# Nanobody design against a DUF2508 domain-containing protein

Target, a DUF2508 domain-containing protein from Bacillota: MDRPKSYYKEKTYRILEYVDILSNKIKGRKKTEEEKMMENLKRAHEEWKNKEIYFQWVTDPDLVDHAIYELEASKIKYIYLLKKVRERNIR

Starting nanobody, numbered sequentially: DVQLQASGGGSVQAGGSLRLSCVASQNISGIIAMGWYRQVPGSQRERVALIYSSLISYAGSVEGRFTISRDNAKNSIYLQMNNLKPEDSAVYYCRAYAWGPYWGQGTQVTVSS

All structures and outcomes here were predicted by computation, not measured in the lab.

## Step 1

Four binder residues changed: A to V at position 33, L to E at 50, Y to M at 52 and Y to I at 97. The originals together touched target F55, D65, I68, Y69, L71 and E72. The variant ranked far worse, with no reliable binding mode. A charge beside F55 or the loss of both tyrosines may have been responsible.

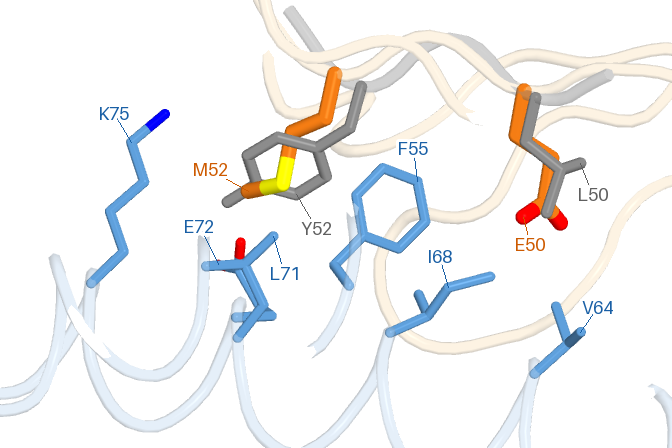
Y to M at 52 and L to E at 50 near target F55, L71 and E72, with old side chains gray, new ones orange and target residues blue. These views use one predicted model apiece and draw its polar contacts as dashes; a bond that most other predictions lack is treated as absent in the text.

## Step 2

CDR3 received A to L at position 98 and W to S at 99. Alanine had grazed target Y69, while tryptophan lay against Y69, E72 and I76. The modelled interface improved greatly, and this design became the template. S99 made little contact, but the backbones of L98 and G100 now hydrogen-bonded to target Y69. Removing the bulky ring may have let the loop settle, though neither substitution was tested alone.

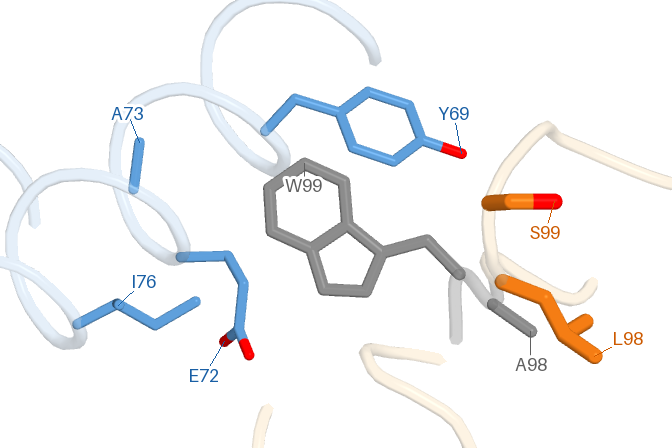
W to S at 99 and A to L at 98 near target Y69, E72 and I76.

## Step 3

The substitutions were I to L at positions 32 and 56, S to Y at 57 and Y to H at 97. I32 had touched target Y69 and E72, positions 56 and 57 faced F55 and Q56, and Y97 hydrogen-bonded to target D65. The calculation strongly disfavored the variant and could not place it confidently. Crowding at 57 was one possible cause.

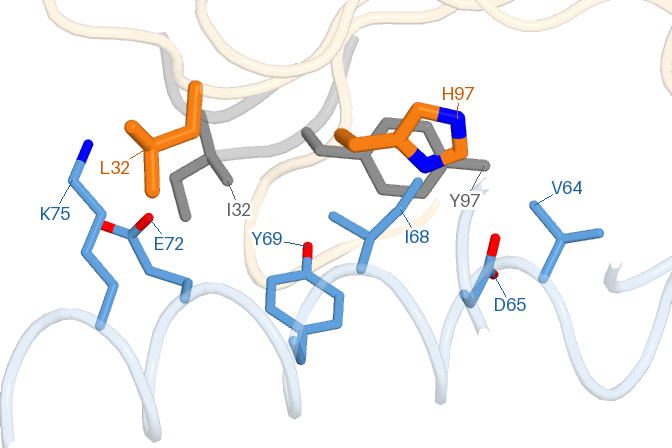
Y to H at 97 and I to L at 32, overlaid on the earlier pose, near target D65, Y69 and E72.

## Step 4

This step combined I to L at position 32, L to M at 55, R to N at 95 and S to G at 99. R95 had formed a salt bridge with target D65; the others touched E52, F55, Y69 and E72. The result was expected to be a much weaker binder. It shifted toward target T59 and P61, and both N95 and Y97 lacked bonds to D65, suggesting a lost anchor.

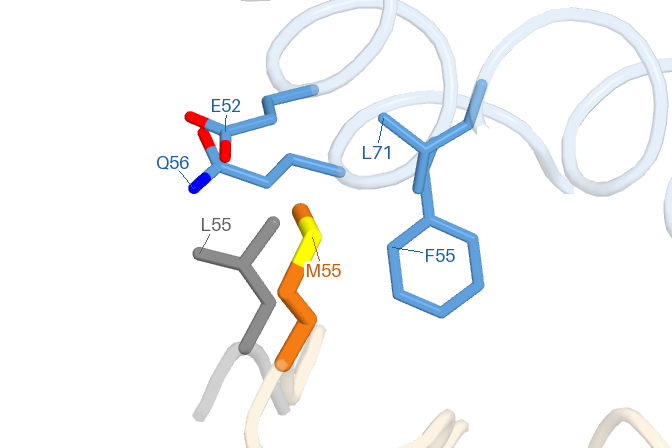
L to M at 55 near target E52, F55 and L71.

## Step 5

The binder took S to M at position 57, R to A at 95, Y to I at 97 and G to F at 100. These positions had made polar bonds to target F55, Q56, D65 and Y69. The design ranked far worse, and no dependable pose emerged, plausibly because alanine and isoleucine side chains cannot bond to D65.

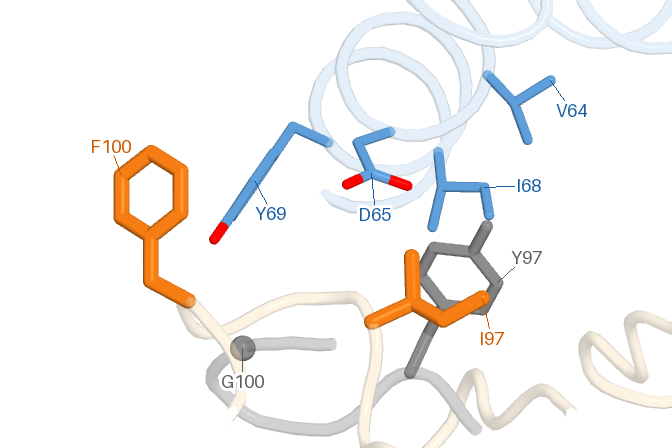
Y to I at 97 and G to F at 100 near target D65, I68 and Y69.

## Step 6

The changes were I to L at position 31, S to A at 57, S to E at 99 and G to R at 100. I31 had no steady partner, S57 hydrogen-bonded to the target backbone at F55 and Q56, and the other two met target Y69. The variant ranked better and became the template. A57 kept its packing without those bonds, R100 retained the backbone bond, and P101 newly rested on target Y69. That added contact may have helped, but no substitution could be credited alone.

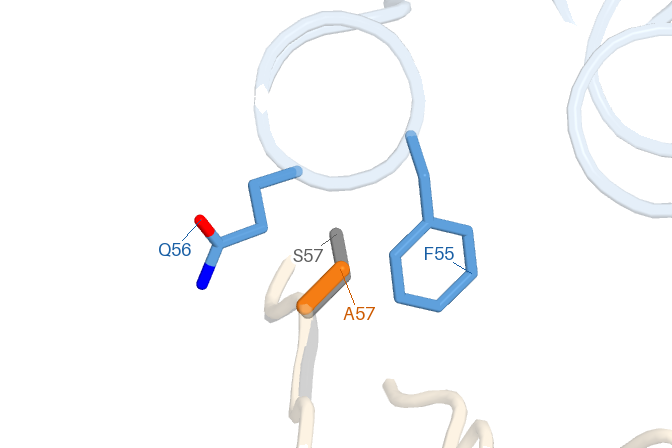
S to A at 57 beside target F55 and Q56.

## Step 7

R to M at position 95 and Y to F at 97 replaced both binder partners of target D65. The modelled interaction got much weaker, leaving no credible arrangement. Since phenylalanine keeps the ring, the missing charge and hydroxyl were the likely cause.

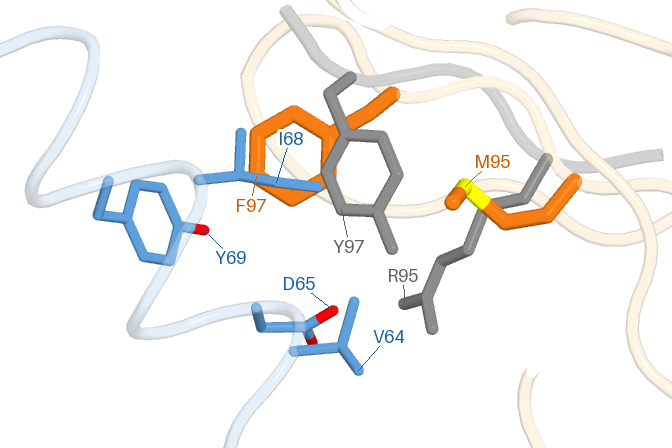
Y to F at 97 and R to M at 95 near target D65 and I68.

## Step 8

L to T at position 55 accompanied E to P at 99. Leucine had contacted target E52 and F55, and glutamate brushed Y69. The modelled interface deteriorated. T55 hydrogen-bonded to target E52 and the P99 backbone to Y69, but binder L98 and R100 lost their bonds to Y69. Proline's rigidity may have distorted the loop.

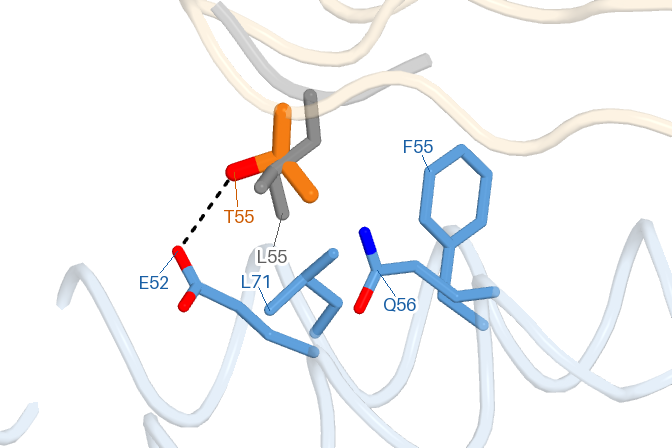
L to T at 55 near target E52, F55 and Q56.

## Step 9

This step introduced L to D at position 50, L to F at 55, A to P at 57 and Y to L at 97. The first three had surrounded target F55, while Y97 touched D65, I68 and Y69. The variant ranked far worse. It docked differently, with L97 against target I53, Y54 and W57, perhaps because aspartate and proline disrupted the surface that held target F55.

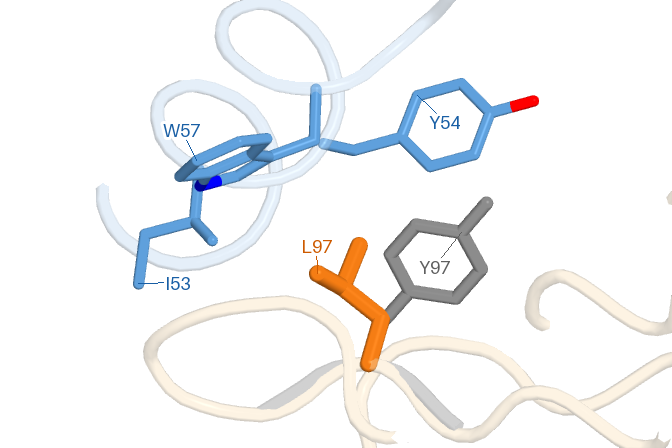
Y to L at 97 near target I53, Y54 and W57, with the old binder overlaid on the new pose.

## Step 10

L to F at position 55 was paired with R to Y at 95. Leucine had leaned on target E52 and F55, and arginine bridged to D65. The pair was heavily disfavored by the calculation, with no trustworthy pose. Lost charge pairing, added bulk or both could explain this.

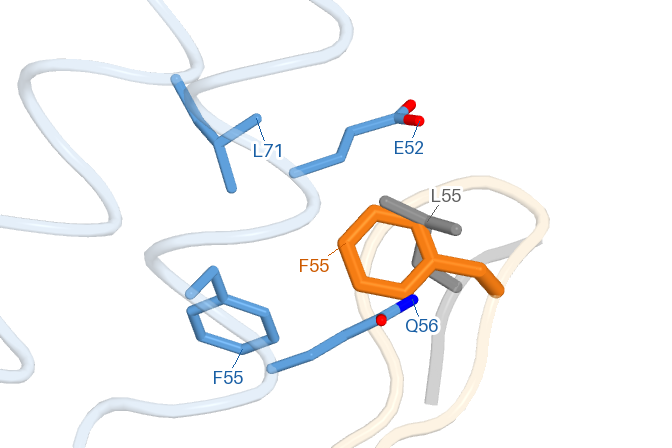
L to F at 55 near target E52, F55 and L71.

## Step 11

The substitutions were Y to H at positions 52 and 97, L to Y at 55 and R to I at 95. The old residues had bonded to target E72 and D65 and covered F55. The design ranked worse. It shifted and lost the salt bridge, although H52, Y55 and H97 hydrogen-bonded to target E72, E52 and D65, respectively, which perhaps limited the damage.

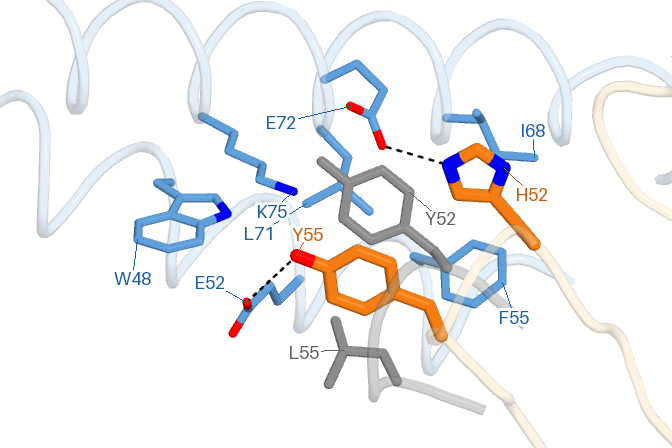
Y to H at 52 and L to Y at 55 near target E52, F55 and E72.

## Step 12

R to D at position 95 and Y to H at 97 altered the two residues holding target D65. A much weaker binder was predicted. D95 found no steady partner, and H97 sat against target P61 and V64 in a shifted pose. Repulsion between the two aspartates probably contributed.

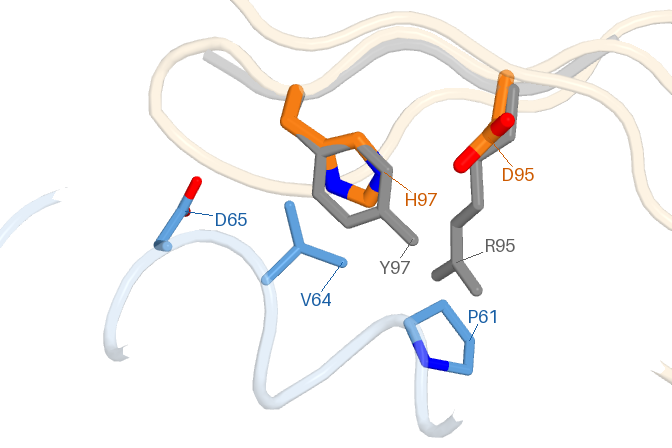
Y to H at 97 and R to D at 95 near target P61, V64 and D65, with the old binder overlaid on the new pose.

## Step 13

CDR2 received Y to N at position 52 and A to I at 57. Tyrosine had lain against target F55 and L71 and hydrogen-bonded to E72; alanine touched F55 and Q56. The modelled interface deteriorated sharply. I57 kept alanine's contacts, but N52 hardly reached the target. A new bond from binder S53 to target K75 apparently could not make up for the missing ring.

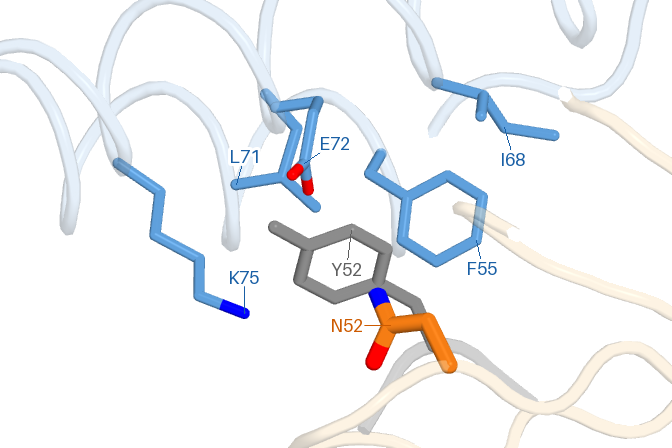
Y to N at 52 near target F55, L71 and E72.

## Step 14

The binder took I to V at position 56, R to H at 95, Y to L at 97 and R to G at 100. The originals had bonded to target Q56, D65 and Y69. The modelled interaction got weaker. Backbone bonds survived and L97 preserved tyrosine's packing, but P101 left target Y69. At target D65, a hydrogen bond from H95 probably compensated only partly for the salt bridge and hydroxyl.

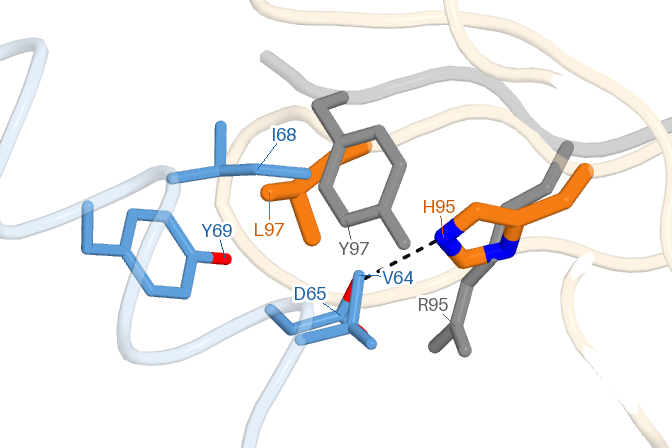
Y to L at 97 and R to H at 95 near target D65, I68 and Y69.

## Step 15

This step made I to K at position 32, A to T at 57, Y to Q at 97 and P to R at 101. Alanine had touched target F55 and Q56, and the other three flanked Y69. The variant ranked far worse and could not be placed reliably. Flexible polar side chains may have suited that ring poorly.

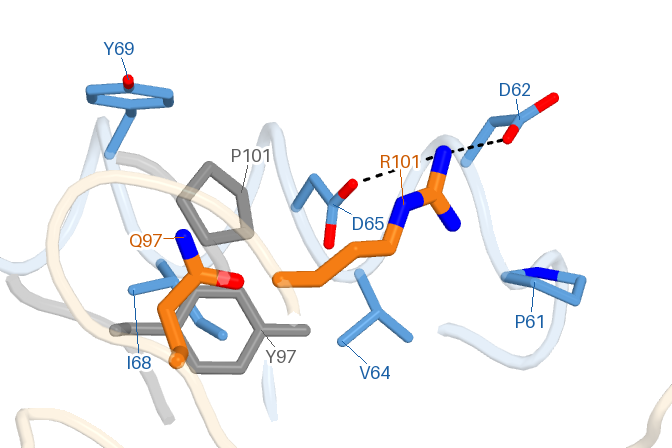
Y to Q at 97 and P to R at 101 near target D65 and Y69.

## Step 16

I to P at position 32 came with E to S at 99. Isoleucine had pressed against target Y69 and E72, while glutamate skimmed Y69. The calculation strongly disfavored the change. P32 retained only target E72, and S99 remained peripheral. These small contact changes did not explain so large a drop, though proline may have strained CDR1.

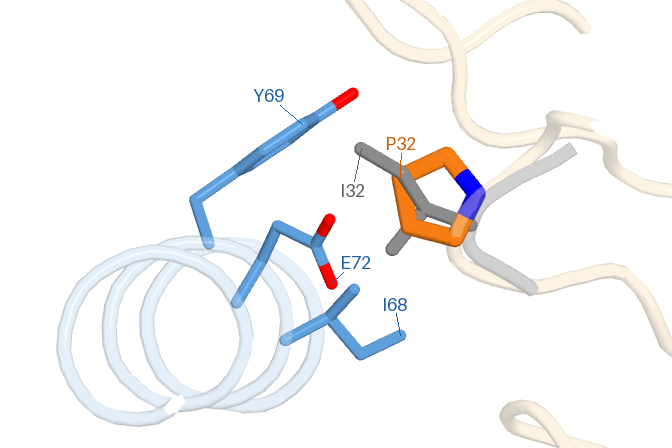
I to P at 32 near target I68, Y69 and E72.

## Best design and what the predictions favor

The template from step 6 ranked best, far above the start, with a moderately confident predicted interface. It carried L98 from step 2 together with L31, A57, E99 and R100.

Final sequence: DVQLQASGGGSVQAGGSLRLSCVASQNISGLIAMGWYRQVPGSQRERVALIYSSLIAYAGSVEGRFTISRDNAKNSIYLQMNNLKPEDSAVYYCRAYLERPYWGQGTQVTVSS

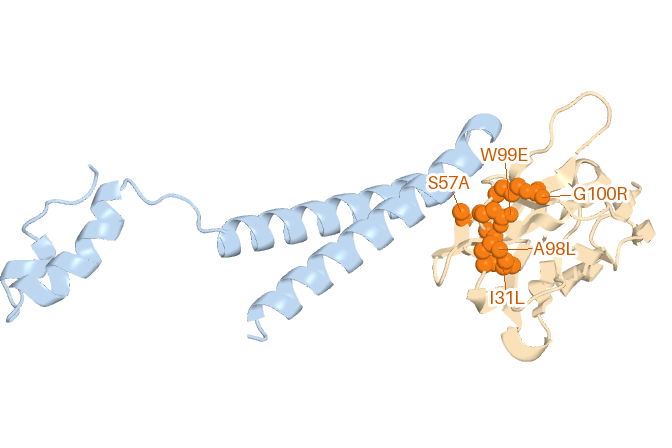
The final complex, with the target pale blue, the binder pale orange and side chains that differ from the start as orange spheres.

The predictions favor a positive charge at binder position 95 and a hydrogen-bonding aromatic at 97, supplied by arginine and tyrosine, to hold target D65. Every variant replacing either ranked worse, although always alongside other substitutions. Around target F55, they favor nonpolar binder residues (L50, L55 and a small A57), plus Y52 to span target L71 and E72. Target Y69 is best served by packing from binder I32 and P101 and by CDR3 backbone hydrogen bonds.

The calculations argue against acidic residues at binder positions 50 and 95, a short side chain at 52, proline at 32 or 99, and tryptophan at 99. Each of these cautions is inferred from combined substitutions.